Side-chain changes in an antibody Fv modelled against a phage associated protein

The target is a phage associated protein, possibly a single domain of it. Its site is mostly helical, with hydrophobic, polar and acidic side chains.

Target sequence: MKIDYINFFEQVVPDWMRESNVKMQEVGFNTEAYWQWANQSIVAICEKYGNDSLINGQFHLIWEWLEDKANGG

Starting Fv: VH: QVQLVQSGAEVKKPGSSVKVSCKASGGPGFGLFAIISWVRQAPGQGLEWMGGIFLFLQEANYAQKFQGRVTITADESTSTAYMELSSLRSEDTAVYYCARSRRRYGMHVWGQGTTVTVSS VL: DIQMTQSPSSVSTSVGDRVTITCRASQDISNDLAWYQQKPGKAPKLLIYDASSLKSGVPSRFSGSGSGTDFTLTISTLQPEDFATYYCQQDYNSILTFGGGTKVDIK

The two are predicted to dock like this:
């Protein structure tokens, strides 16, 4: 199956970031509800792309960035 | 923020198995991309890495010494990781730790340890 | 598995002394090395990761150096709370290994 990487970066990532901001406003950052949503939504996207290494790598970086923010970074 | 709490002490007979649990709480829990390692320490001895699991892919890796005797798993729905060691011997008497690592940050969170005593 | 050889196995020293502990890897591990402190009855505590990066909250008297195969942990001015056992640990690949430990005792 051919992956549309342009659509991933143009649509999927920005939409996720927007949804993440909405979720943070809704339930608060660094809450159980936020982390549960982030986990489930990222897993769903990564599985949709067959766990492609570029897709997984992008969300790995986003996750680590969020953990750093939660720890005061 | 993240805390790891392990199951209680165990006393086992030679030839049996032990399964130790490690539950994460606080913050993101284990973390989607975390590695959960199991490290043991026999009385008066150093630290010995047994194996670990990369949670995102559920991929476990084991030290050569323990390959075939240890199984490491995780249940993300309960935020709990497990280590099962089979065919126990007196030499397996040790404190067993779980520890969480992130990309590049070493094992920065440790459980309190679980003492396993193989009968004597 | 990558072998980590740590020396010395123990050192007797005094408060205020400079303590140097070395760790040698059986192959090039770049800078993928961590240092831990452990006190009796306690879980290990991370001090340094990536060979030289100090974990938040660790006193600046601790420093790490080296790359490739040879690494050093230095305590510049030993404090009473620094009497402990120290371990290096490589994380270059998916199979992690610890050094044998260095016990730092009061003279």

All structures and binding effects are computational predictions, not measurements. Numbering is sequential along each chain. Antibody residues are marked HC (heavy chain) or LC (light chain), and unmarked residues are the target's. Each mutant is built on and compared with the baseline, the best design so far.

Initially, HC Leu32 rests against Asn39, Ile42, Val43 and Trp63, and HC Phe33 against Phe59, His60 and Trp63. HC Arg100 forms a salt bridge with Glu67, and HC Arg102 with Glu64, Glu67 and Asp68.

With HC G31R, F56L and Y105F, predicted affinity decreases sharply, and no reliable binding pose emerges. In the baseline, HC Gly31 grazes Trp63 and Glu67, HC Phe56 lies against Cys46 and Asn56, and HC Tyr105 just reaches Asp68. Arginine may crowd the glycine's space, or leucine may cover less surface than the ring.

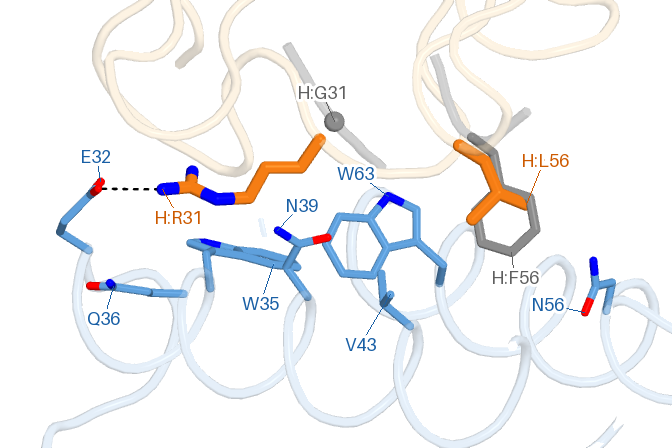
HC G31R and F56L with target Trp35, Asn39, Asn56 and Trp63; old side chains are gray, new ones orange and target residues blue. Only one of the repeated predictions is pictured each time, with dashes for its possible hydrogen bonds; the description keeps to bonds found in a majority of the models.

Combining HC G31D, F33Y and F56E causes a large decrease in predicted affinity. The pose is uncertain, but the aspartate could be repelled by Glu67, and the glutamate puts charge where a nonpolar ring met Cys46. The added hydroxyl at HC 33 may also contribute.

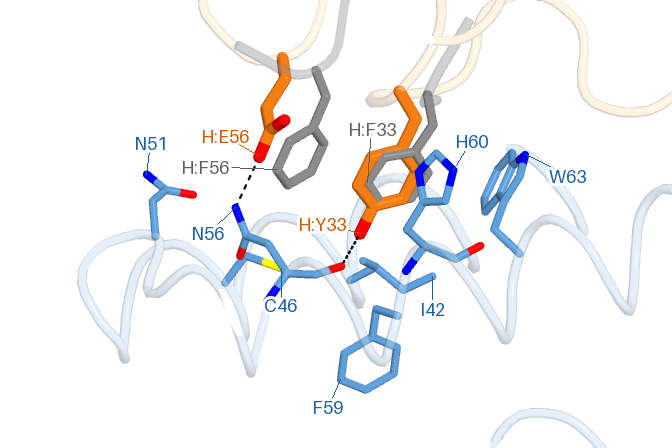
HC F33Y and F56E with target Cys46, Asn56, Phe59, His60 and Trp63.

For HC F33L, F56W and R102Y, predicted affinity decreases strongly, without a dependable pose. Leucine removes the ring beside Phe59, His60 and Trp63, tryptophan adds bulk near Cys46, and tyrosine cannot form the salt bridges of HC Arg102. Any of these could be responsible.

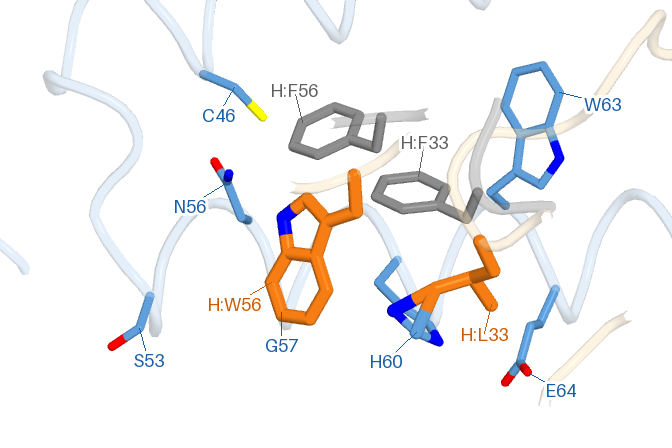
HC F56W and F33L with target Cys46, Asn56, His60 and Trp63.

The mutant HC L32I, F33Y and R103K shows a large decrease in predicted affinity. HC Ile32 loses Val43, perhaps because it branches closer to the backbone, and HC Arg102 loses its hydrogen bond to the Glu64 backbone. Yet HC Tyr33 keeps the ring's packing and hydrogen-bonds to the His60 backbone, while HC Lys103 meets Glu64 and pairs with Asp68, where arginine only brushed His60 and Leu61. New polar contacts do not guarantee a predicted gain.

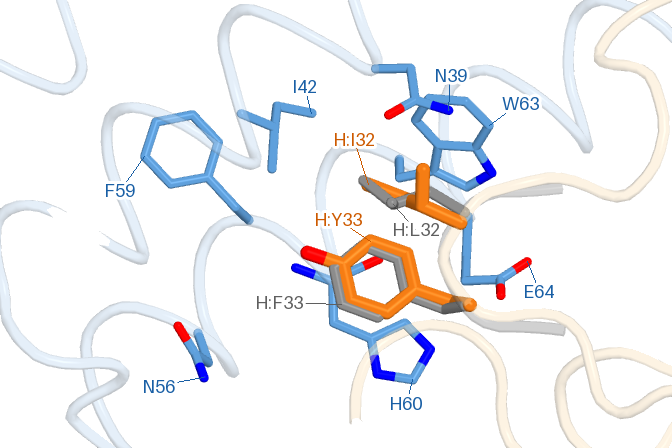
HC F33Y and L32I with target Asn39, Ile42, Phe59, His60 and Trp63.

With HC P28Y, predicted affinity increases. Tyrosine retains proline's packing against Trp35 and Glu67 and adds a hydrogen bond to Asn71. A ring tipped with a hydroxyl appears to suit this aromatic and polar patch, even though HC Arg102 gives up its Glu64 backbone bond and its packing against Glu67. This mutant becomes the baseline.

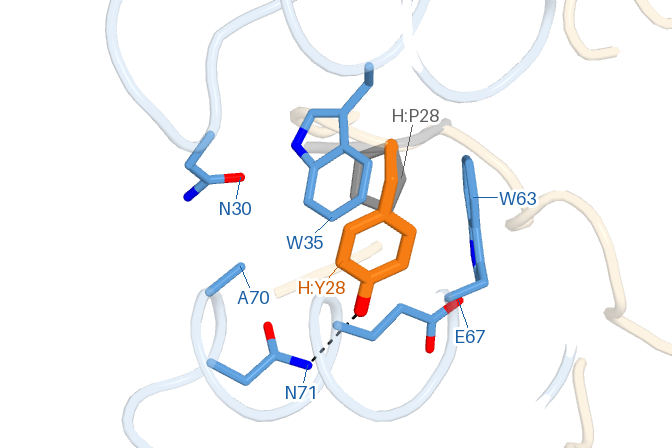
HC P28Y with target Trp35, Glu67, Ala70 and Asn71.

When HC G27A, Y28E and L32T are combined, predicted affinity decreases steeply and the Fv cannot be placed reliably. Glutamate replaces the ring against Trp35 and may repel Glu67, while threonine offers Ile42 and Val43 less nonpolar surface. Alanine could also restrict the loop where HC Gly27 skimmed Asn30 and Trp35.

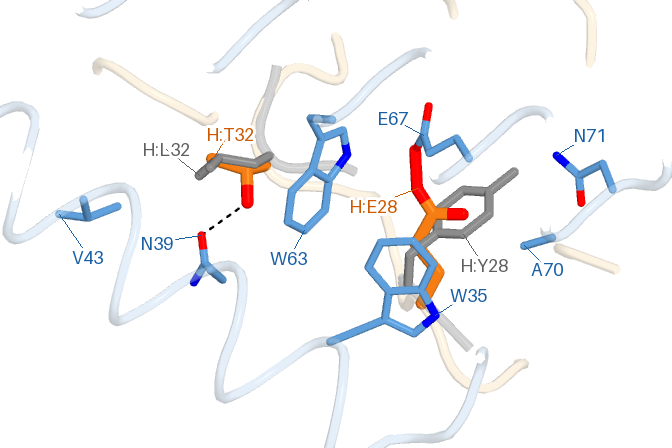
HC L32T and Y28E with target Trp35, Val43, Trp63, Glu67 and Asn71.

HC F33Y, F56N and R102K together greatly decrease predicted affinity. HC Tyr33 again bonds to the His60 backbone but lacks the Ile42 contact that phenylalanine makes in this baseline. HC Asn56 loses Cys46 and only grazes target Asn56. HC Lys102 keeps the salt bridges but not the packing against Glu64. Although HC Tyr28 gains Ala70 and Asn71 as packing partners, the losses suggest that preserving charge is not enough.

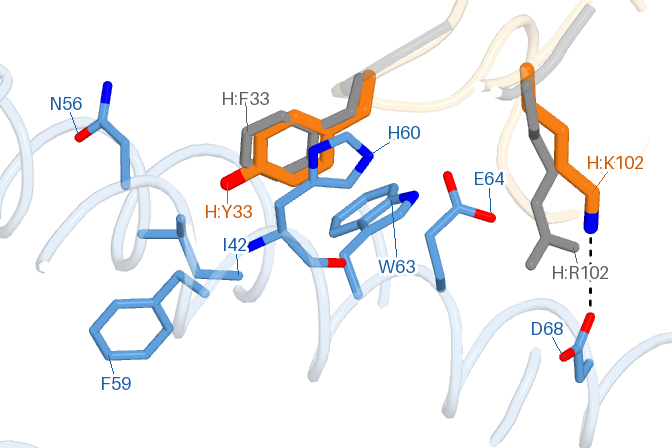
HC F33Y and R102K with target Ile42, His60, Trp63, Glu64 and Asp68.

For HC L57Y, R103V and R104K, predicted affinity increases. HC Tyr57 hydrogen-bonds to Asn56, where leucine had no steady contact. HC Val103 still brushes His60 but no longer Glu64, and HC 104 has no stable partner before or after. HC Tyr28 also picks up Ala70. The new hydrogen bond is a plausible cause, though not isolated, and all three changes enter the baseline.

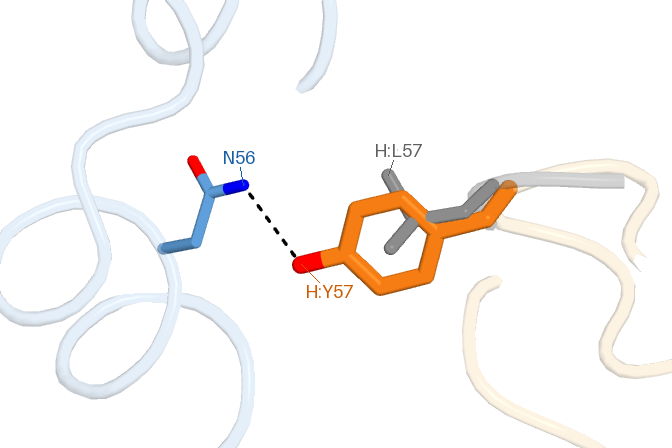
HC L57Y with target Asn56.

With HC F33L, Y57F and R102Y, predicted affinity decreases markedly, and the pose is unresolved. The changes remove the ring beside Trp63, the hydroxyl bonded to Asn56 and the charge paired with Glu67 and Asp68, so several losses may add up.

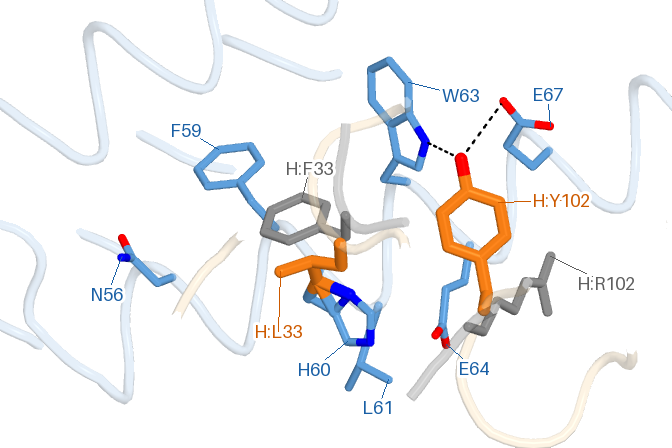
HC F33L and R102Y with target Phe59, His60, Trp63, Glu64 and Glu67.

A large decrease in predicted affinity follows HC F30Y, L32D and F33I, which yield no trustworthy pose. HC Phe30 only grazed Glu67, so the other changes are likelier causes. Aspartate would be costly to bury against Ile42 and Val43, and isoleucine lacks a flat face for Phe59 and Trp63.

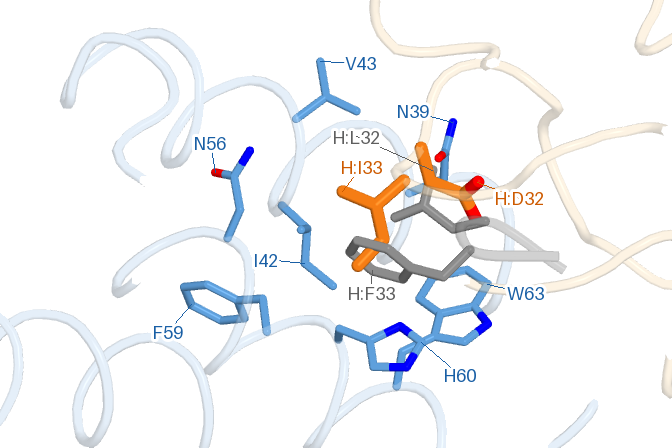
HC F33I and L32D with target Ile42, Val43, Phe59 and Trp63.

For HC L32A, F33I and R100Y, predicted affinity decreases heavily, with no well-defined pose. Alanine is probably too short to span Ile42, Val43 and Trp63, the neighbouring ring is gone, and tyrosine cannot replace the salt bridge to Glu67.

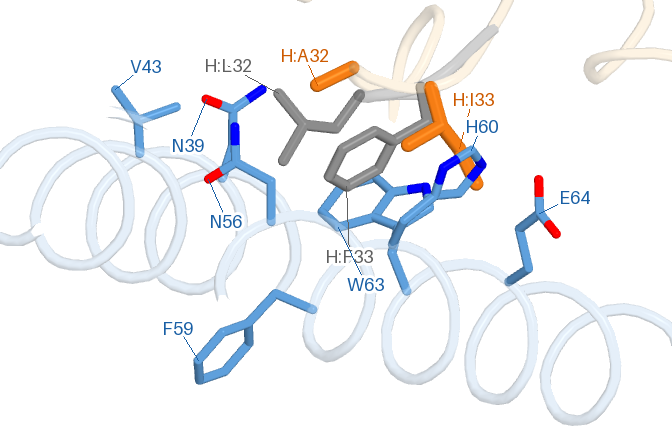
HC F33I and L32A, laid onto the baseline pose, with target Val43, Phe59 and Trp63.

The combination HC F33G, R100K and R102S decreases predicted affinity by a wide margin and leaves the pose in doubt. Lysine keeps a charge for Glu67, but glycine offers no side chain to Phe59, His60 and Trp63, and serine lacks arginine's reach and charge. Both likely weaken the interface.

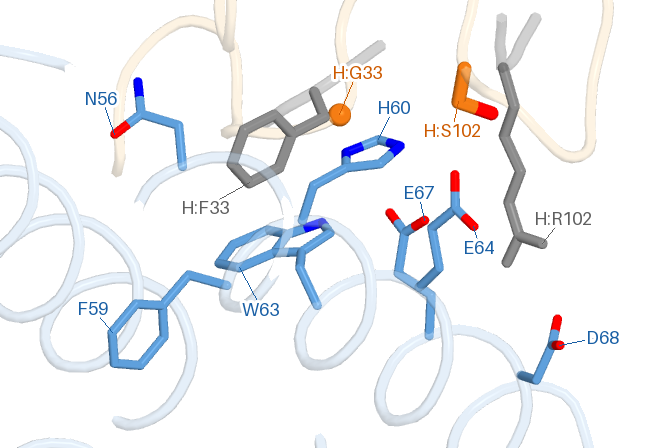
HC F33G and R102S with target Phe59, Trp63, Glu64, Glu67 and Asp68.

With HC A60T, predicted affinity is essentially unchanged. Neither side chain makes steady contact with the target, which fits the neutral result. The baseline keeps alanine.

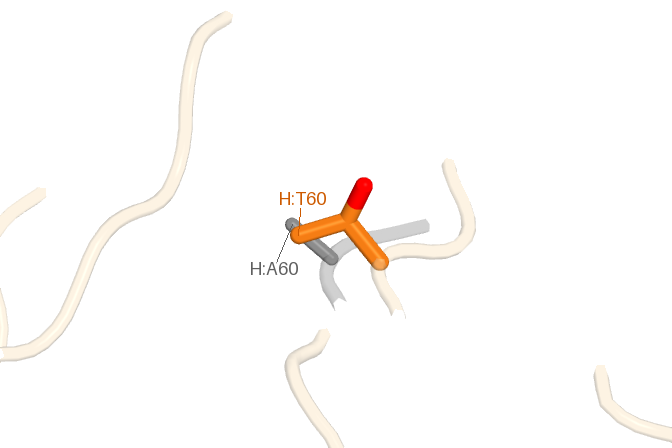
HC A60T, with no target residue close enough to draw.

Pairing HC F30L with LC S94K and I95V increases predicted affinity. HC 30 loses its faint touch on Glu67, and neither LC position contacts the target steadily before or after, so direct contacts do not explain the gain. Elsewhere, HC Tyr28 now packs against Asn71 and framework HC Glu76 hydrogen-bonds to Asn39, possibly through a small shift in fit. All three changes are carried forward.

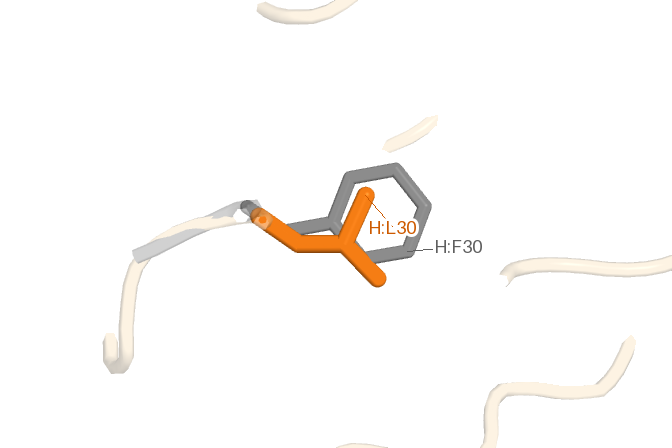
HC F30L, with no target residue close enough to draw.

For HC F33S, Y57T and R102Y, predicted affinity decreases sharply, and no convincing pose is found. Serine cannot cover Ile42, Phe59, His60 and Trp63 as the ring did, threonine is probably too short to reach Asn56, and tyrosine removes the charge facing Glu67 and Asp68.

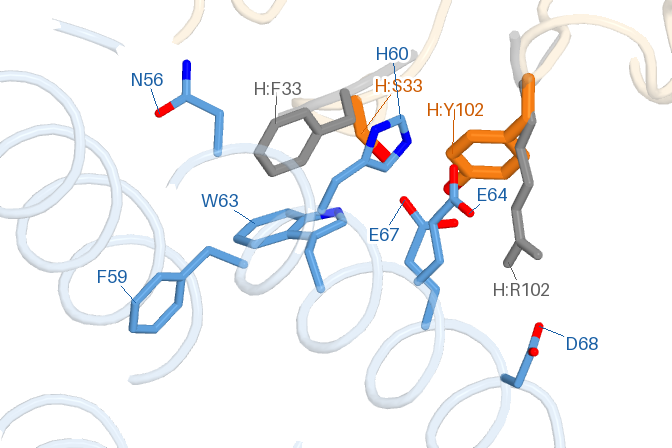
HC F33S and R102Y, laid onto the baseline pose, with target Phe59, Trp63, Glu67 and Asp68.

The best design overall carries HC P28Y, F30L, L57Y, R103V and R104K with LC S94K and I95V. Its modelled interface is confident, and its predicted affinity is much higher than at the start.

Final Fv: VH: QVQLVQSGAEVKKPGSSVKVSCKASGGYGLGLFAIISWVRQAPGQGLEWMGGIFLFYQEANYAQKFQGRVTITADESTSTAYMELSSLRSEDTAVYYCARSRVKYGMHVWGQGTTVTVSS VL: DIQMTQSPSSVSTSVGDRVTITCRASQDISNDLAWYQQKPGKAPKLLIYDASSLKSGVPSRFSGSGSGTDFTLTISTLQPEDFATYYCQQDYNKVLTFGGGTKVDIK

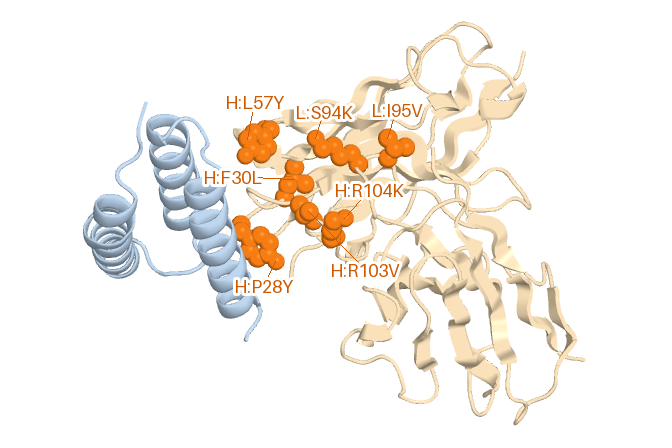
The final complex, with the target pale blue, the Fv pale orange and side chains that differ from the start as orange spheres.

The predictions favor a hydrophobic core of HC Leu32 and HC Phe33 against Ile42, Val43, Phe59, His60 and Trp63, with HC Phe56 covering Cys46 and Asn56. They also favor HC Arg100 and HC Arg102 facing the acidic patch of Glu64, Glu67 and Asp68. Every mutant altering these positions has much lower predicted affinity, even with similar side chains, although each carries several changes and no single position is proven essential.

Around that core, the predictions favor tyrosine at HC 28, lying against Trp35 and bonding to Asn71, which is the only gain traced to a single change. HC Tyr57 and HC Glu76 supply polar partners for Asn56 and Asn39. The predictions argue against shrinking, reshaping or charging the hydrophobic core, placing acids near Glu67, and trading away packing for a new polar contact.